The binder covered an exposed β-strand, the largely hydrophobic strands beside it and two flanking helical stretches of the target, a BFN domain-containing protein from Bacillota. The 71-residue minibinder paired its first strand with the exposed one and placed a helix on either side.

Target sequence: MVRLEVVSVGIVQGSSDVVLVFRAPHTGQLLVMGIGPFEGRAIAMGIERTEVPRPMTHDLLLKVLEALDARVQQVLIRDFQDGTFYASLFLEQKDGTVVEVDSRPSDAVALAVRAGAPVFCDPVVMALHGVQPDAEEEDGDGEEDDSPIH

Starting design: QLTVTFFPFDSNGDVSPITVEVEPDEEDDEDSEIDAAIRAAAAAARRMMNAQNEEERREGKREFRRWIAAQ

This is the structural model for those sequences.
């Protein structure tokens, strides 16, 4: 399994969609996925620990798990099909049994950041859909390249 | 050009926005925005990992909170 860290959310101008950016610390690869704006907000607020007057949905979900003596063990981004990533939420119960719950990656990650649980990616998914950071340019200056005809 | 703004988080939980301009794909479709965001993230990866100065952190925090409120 490839360990991921959530490093950012991003906004594309003129779009209502949010992008979620992960980085694999061992390789430096990125994983980037589009998610909904409410889900992006939930992740960002969970990471920042933004104070809210009422529990958000993912705060409540974590409290329900705690009330049942369960915890978020880990998240696995396990598959990509037809433009959609799939995730599993692994929950450890009081007796040490682990249950696997299908989840949108956005919801699983929103819980993971609140719980301090690790996020992983399947190695095949990372190999097929991971991206490499751009190489550093030696001159370091931003240059305008208007030659691309794409 | 498309503008992508990232709100990366440092180990202290501070947010410092990074704005990247990228050219869209010629196939002006919905997948082009995600592909552009992927290219923007690859370009900004080092900056997303680096510490920011105090002025940038203050401005970034305001911008991030503005975006949060608009959702």
């Amino acid at each position: 399994m490839v360990r991921l860290e959530v490093v950012s959310v991003g906004i594309v101008q003129g779009s209502s969609d949010v992008v979620l950016v992960f980085r694999a610390p061992h390789t430096g690869q990125l994983l980037v996925m589009g998610i909904g704006p409410f889900e992006g907000r939930a992740i960002a607020m969970g990471i920042e620990r933004t104070e809210v007057p009422r529990p958000m949905t993912h705060d409540l979900l974590l409290k329900v798990l705690e009330a049942l003596d369960a915890r978020v063990q880990q998240v696995l981004i396990r598959d990509f099909q037809d433009g959609t990533f799939y995730a599993s939420l692994f929950l450890e119960q009081k007796d040490g049994t682990v249950v696997e719950v299908d989840s949108r990656p956005s919801d699983a990650v929103a819980l993971a950041v609140r719980a301090g649980a690790p996020v992983f990616c399947d190695p095949v998914v990372m190999a097929l859909h991971g991206v490499q950071p751009d190489a550093e340019e030696e001159d370091g200056d931003g240059e305008e390249d208007d030659s691309p005809i794409h | 050009q498309l503008t992508v703004t990232f709100f990366p988080f440092d180990s202290n939980g501070d947010v410092s926005p990074i704005t990247v301009e990228v050219e869209p794909d010629e196939e002006d479709d919905e997948d082009s925005e995600i592909d552009a965001a992927i290219r923007a993230a690859a370009a900004a990866a080092r900056r997303m990992m680096n510490a920011q100065n105090e002025e940038e952190r203050r401005e970034g925090k305001r911008e991030f909170r503005r975006w949060i409120a608009a959702q």

Every structure and binding outcome here was computed, and none was measured. Each candidate carried substitutions in the parent, the best binder up to that point.

## Candidate 1

Phe9 went to Asn and Phe64 to Met. Phe9 had rested on target Ser8, Ala44 and Ile47, and Phe64 on target Ala44 and Glu48. Predicted binding deteriorated sharply versus the parent. No reliable complex emerged, perhaps because both aromatic rings covering this helix were gone.

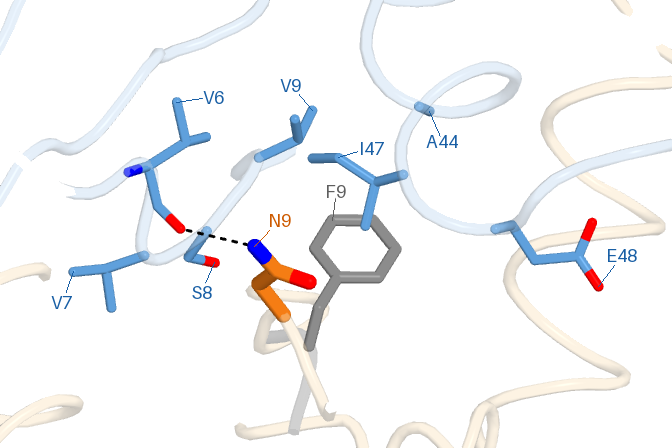
Phe9 to Asn near target Ser8, Ala44 and Ile47, with the old side chain gray, the new one orange and target residues blue. Here and below, any dashes link polar atoms that lie close in one sampled model; only those that persist from model to model count as bonds in the text.

## Candidate 2

The substitutions were Val4 to Phe, Thr5 to Ile, Phe6 to His and Glu33 to Gln. The old residues had met target Val12, Ile11 (backbone to backbone), Gly10 and Val21, and Ser15, respectively. So altered, the binder was predicted to bind far worse. Its placement was uncertain; a polar His on a nonpolar patch was one possible cause.

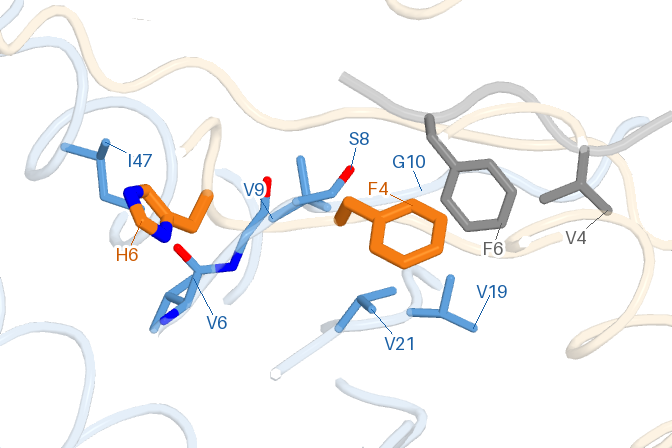
Phe6 to His and Val4 to Phe, overlaid on the parent's pose near target Gly10, Val19 and Val21.

## Candidate 3

Phe6, over target Gly10 and Val21, became Ser, and Ile38, against target Val32 and Val131, became Met. According to the structural model, the pair greatly decreased binding. The binder found no dependable position, plausibly because Ser left the ring's space empty, though Met may have contributed.

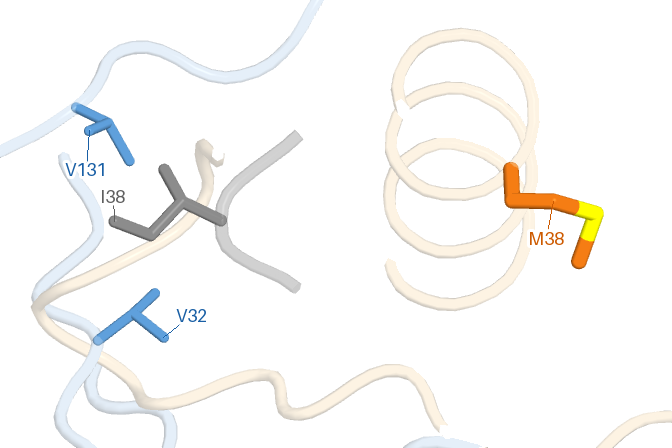
Ile38 to Met, overlaid on the parent's pose beside target Val32 and Val131.

## Candidate 4

Phe6 went to Trp, Arg46 to Gly, Ile68 to Leu and Gln71 to Ile. Besides Phe6's patch, this involved Arg46's salt bridge to target Glu136, Ile68's contact with target Arg41 and Met45, and Gln71's with Arg41. Computed binding came out far weaker than the parent's, with no credible docking. Trp may have been too bulky, and Gly both removed a charge and tends to loosen helices.

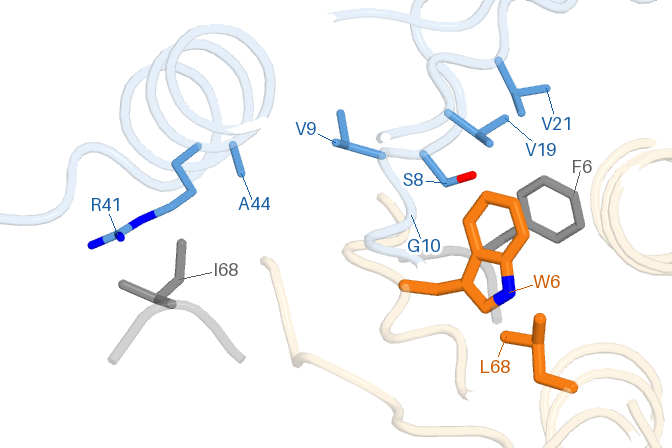
Phe6 to Trp and Ile68 to Leu, with target Gly10, Val21, Arg41 and Ala44.

## Candidate 5

Phe6 became Gln, and Glu26, a loop residue without lasting target contact, also became Gln. Predicted binding fell steeply, and no arrangement could be trusted. Phe6 was the likelier cause. Since His, Ser, Trp and Gln had all accompanied large losses, target Gly10 and Val21 seemed to suit a nonpolar ring of Phe's size.

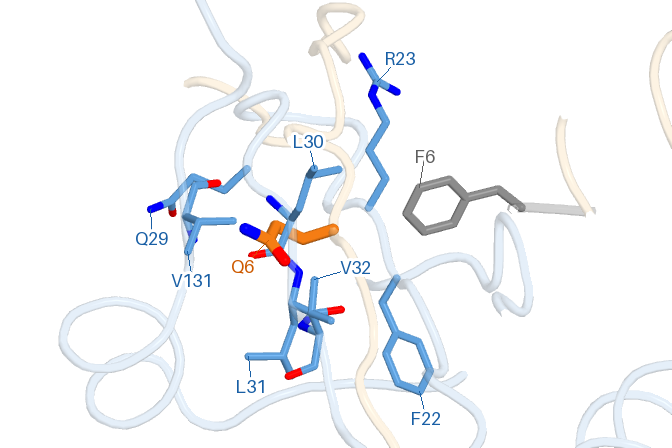
Phe6 to Gln, overlaid on the parent's pose, with target Phe22, Leu30 and Val32.

## Candidate 6

Phe9 went to Leu, Ala42 to Val, Phe64 to Arg and Ile68 to Met. Ala42 had touched target Pro133 and made a backbone hydrogen bond to Asp134; the others had covered the target helix from Arg41 to Glu48. This candidate was expected to bind worse. Leu9 kept its site and Val42 met target Val131 and Pro133, but the Asp134 bond disappeared, and Arg64 and Met68 made no steady contact. Uncovering the target helix probably cost more than was gained.

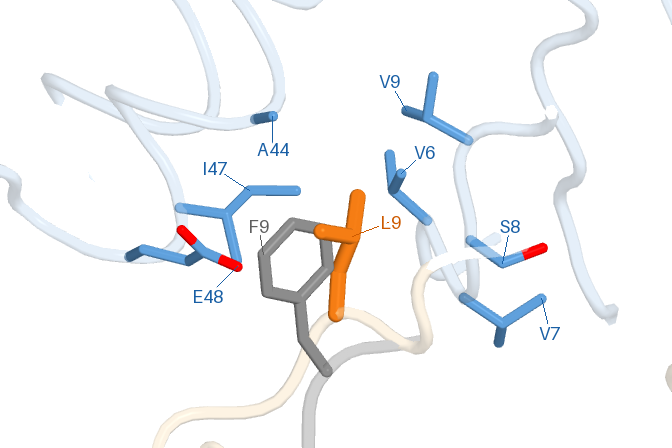
Phe9 to Leu beside target Val7, Ser8, Ala44 and Ile47.

## Candidate 7

Glu26, away from the interface, became Met, and Phe64, on target Ala44 and Glu48, became His. In the model, these substitutions greatly decreased binding and left the complex ill-defined. The smaller, more polar His probably replaced Phe's packing poorly.

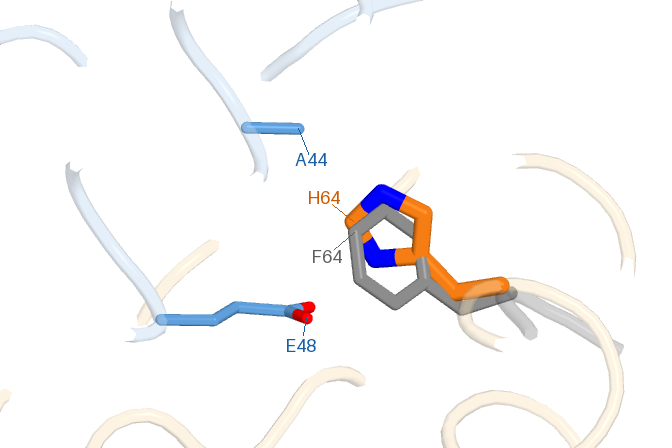
Phe64 to His beside target Ala44 and Glu48.

## Candidate 8

Glu23 went to Tyr, Glu26 to Ser, Ala41 to Tyr and Arg65 to His. Neither Glu had held the target; Ala41 had grazed target Val21, Leu30 and Val32, and Arg65 target Glu48. Modelled binding came out weaker. Tyr41 reached target Ser8, Val21 and Leu30, and His65 hydrogen-bonded to Glu48. However, binder Glu33, Ala37 and Ala42 lost contacts, suggesting that the large Tyr41 displaced the first helix.

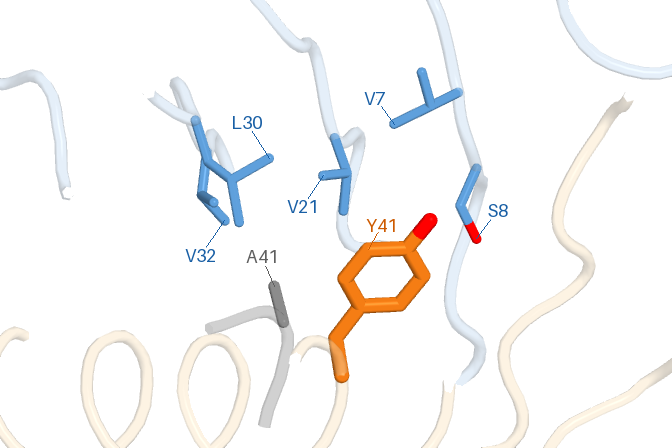
Ala41 to Tyr among target Ser8, Val21, Leu30 and Val32.

## Candidate 9

Phe9 became Tyr and Phe64 became Trp, where both had flanked target Ala44. Predicted binding held steady, and the parent was retained. Both new rings hydrogen-bonded to target Glu48, while Tyr9 lay on Ile47 and Trp64 on Val9, Ile11 and Ala44. Large aromatics apparently sufficed here, with no net benefit from the added bonds.

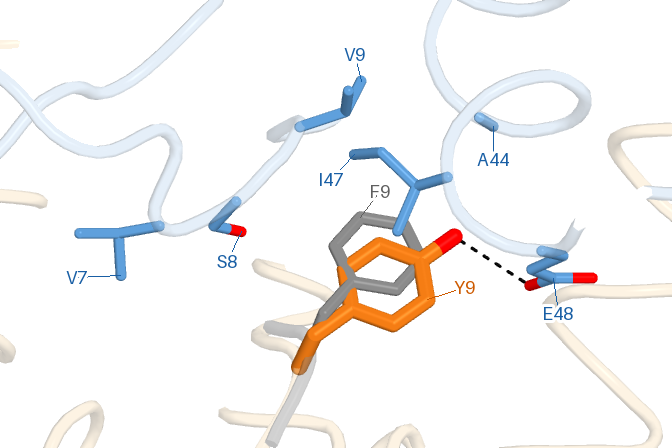
Phe9 to Tyr near target Ala44, Ile47 and Glu48.

## Candidate 10

Val4, on target Val12, became Ile, and Pro8, which had only brushed target Val7 and Ser8, became Leu. With these, the binder was predicted to bind better, and it became the parent. Ile4 extended to target Gly10, Leu8 settled on Ser8, and binder Phe6 and Arg46 gained target Val19 and Pro133, respectively, although some contacts elsewhere lapsed. Fuller packing or relief of proline's backbone constraint could have helped; the substitutions were not tested separately.

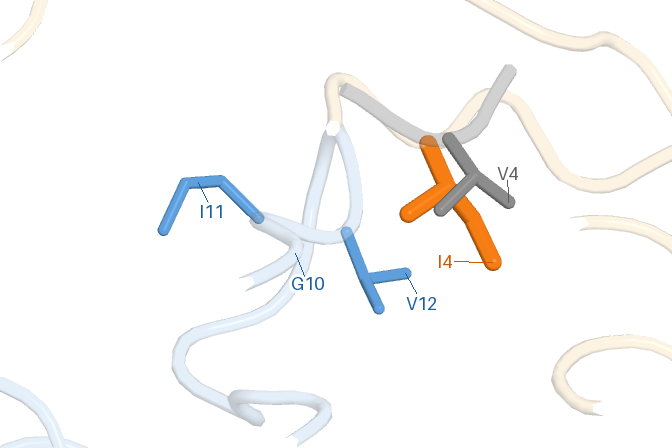
Val4 to Ile beside target Gly10, Ile11 and Val12.

## Candidate 11

Thr5, paired by its backbone with target Ile11, went to Val, and Ala37, on target Val19, went to Ser. According to the model, this decreased binding. Both contacts survived and Val5 added target Gln13, while binder Ile34 left target Met33 and Phe64 left Glu48. The contacts gave no clear explanation, though a hydroxyl against Val19 may have been unfavorable.

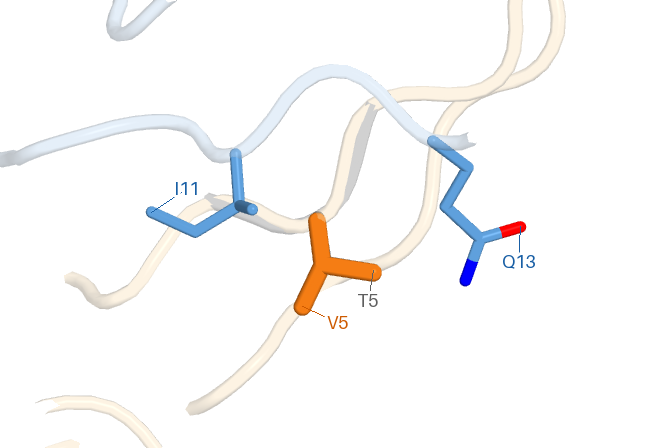
Thr5 to Val beside target Ile11 and Gln13.

## Candidate 12

Asp35 went to Arg, Ala45 to Val, Met49 to Arg and Lys61 to Arg. Asp35 had no stable partner, Ala45 had touched target Pro133, and Met49 and Lys61 had skimmed target Asp134 and Glu48, respectively. Computed binding came out stronger, making this the parent. Val45 spanned target Leu30 and Pro133, Arg61 formed a salt bridge with Glu48, and Arg49 formed one with Asp134 despite nearby target Arg23. Arg35 made no lasting contact. Charge pairing and added packing plausibly shared the gain.

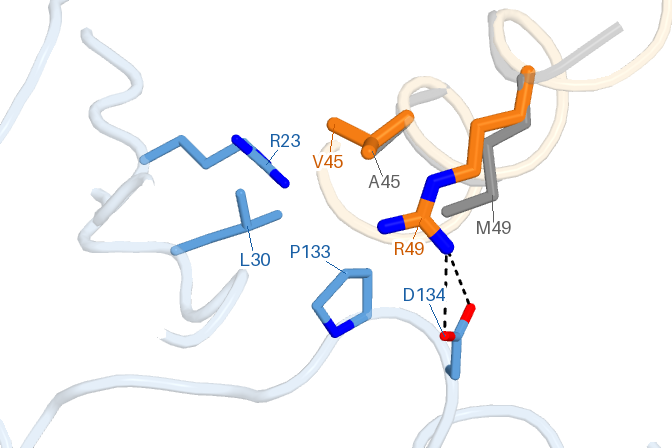
Ala45 to Val and Met49 to Arg, with target Arg23, Leu30, Pro133 and Asp134.

## Candidate 13

Thr5 went to Ile, Phe7 to Glu, Arg49 to Ala and Arg61 to Tyr. Thr5 had paired with the target strand, Phe7 had covered target Val9 and Ile11, and the arginines had bridged to target Asp134 and Glu48. Predicted binding deteriorated sharply, with no convincing complex. A charge on hydrophobic surface and the removal of salt bridges were both plausible causes.

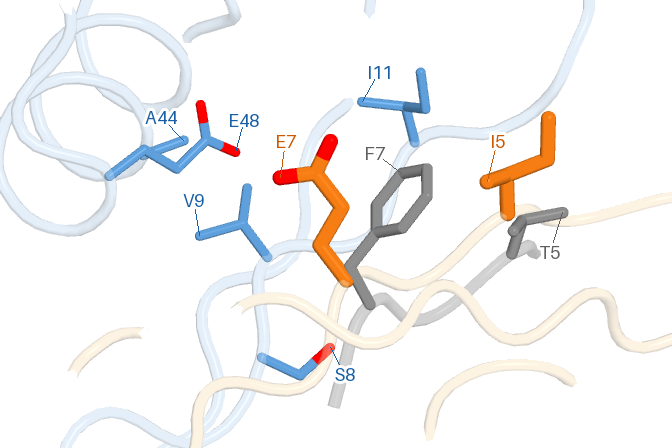
Phe7 to Glu and Thr5 to Ile near target Ser8, Val9 and Ile11.

## Candidate 14

Leu8 went to Val, Ala42 to Asn, Arg49 to Gln and Phe64 to Met. They had engaged, in order, target Ser8, Pro133, Asp134, and Val9, Ala44 and Glu48. The resulting binder was expected to bind worse. Val8 scarcely reached the target, Asn42 shifted to Leu30, Gln49 had no partner and Met64 kept only Glu48. Binder Val45 and Arg46 also left Pro133, so the loss was probably distributed.

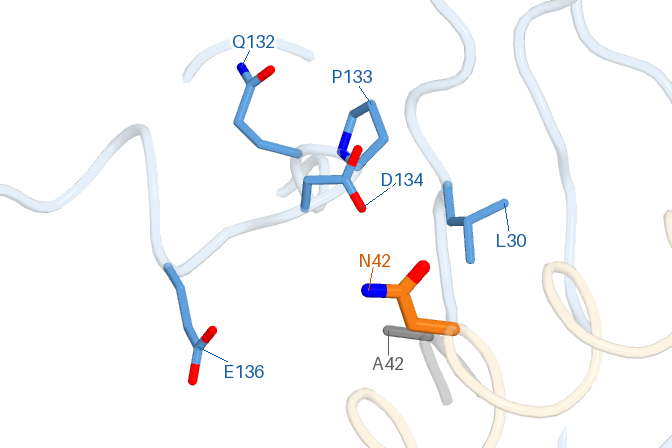
Ala42 to Asn near target Leu30, Pro133 and Asp134.

## Candidate 15

Glu30 became Pro and Met48 became Gln; neither had been in steady contact with the target. According to the model, binding was essentially unaffected, and the parent stayed. The new residues also remained off the interface, which probably explained the tolerance.

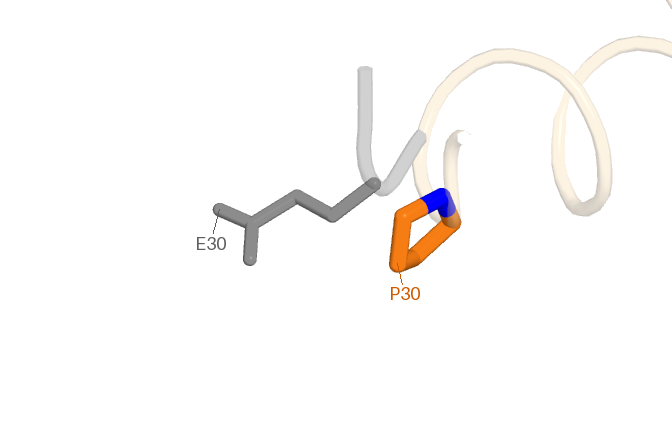
Glu30 to Pro, with no target residue close enough to draw.

## Candidate 16

Ile4 went to Gln, Phe7 to Lys, Phe9 to His and Ala37 to Val. Ile4, Phe7 and Phe9 had lined the target strand from Val6 to Val12, and Ala37 had sat on target Val19. Modelled binding came out far weaker, without a reliable placement. Making so much of the binder's strand polar probably undermined its packing.

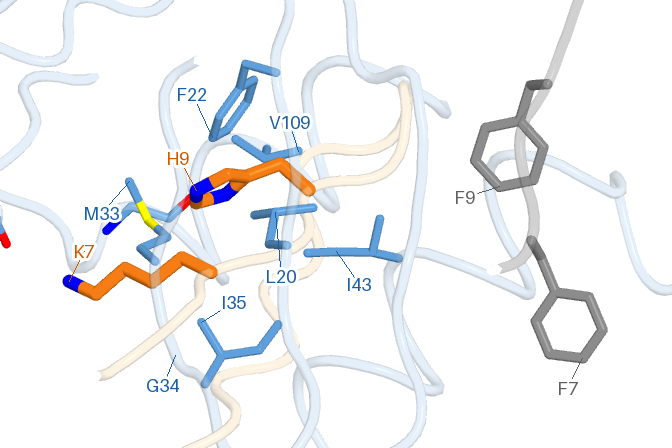
Phe9 to His and Phe7 to Lys, overlaid on the parent's pose, with target Leu20, Phe22, Met33 and Ile43.

## What the predictions favored

The best design was candidate 12, combining Val4 to Ile, Pro8 to Leu, Asp35 to Arg, Ala45 to Val, Met49 to Arg and Lys61 to Arg. Its interface was modelled with confidence, and its predicted binding far exceeded the starting design's.

Final design: QLTITFFLFDSNGDVSPITVEVEPDEEDDEDSEIRAAIRAAAAAVRRMRNAQNEEERREGRREFRRWIAAQ

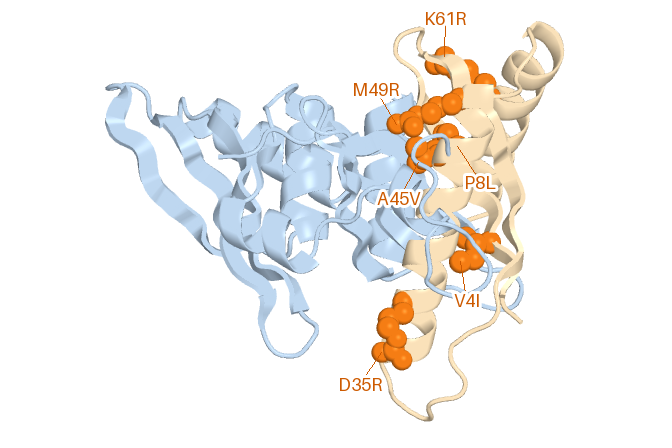
The final complex, with the target pale blue, the binder pale orange and side chains that differ from the start as orange spheres.

The predictions favored a binder strand paired with target Val7 through Gln13, carrying Ile4, Phe6, Phe7 and Leu8, with Phe or Tyr at position 9. On the first helix, they favored Ala at 37, 41 and 42, with Ile38 and Val45 covering target Val32, Val131, Leu30 and Pro133. On the second, they favored a large aromatic at 64, with Trp67 and Ile68 alongside. Arginines at 49, 61 and 65 matched target Asp134 and Glu48.

They disfavored replacing Phe6, placing polar or charged residues at binder positions 4 and 7, shrinking the rings at 9 and 64, and enlarging the small residues of the first helix at 37, 41 and 42. Because substitutions always came in groups, each of these preferences remained an inference.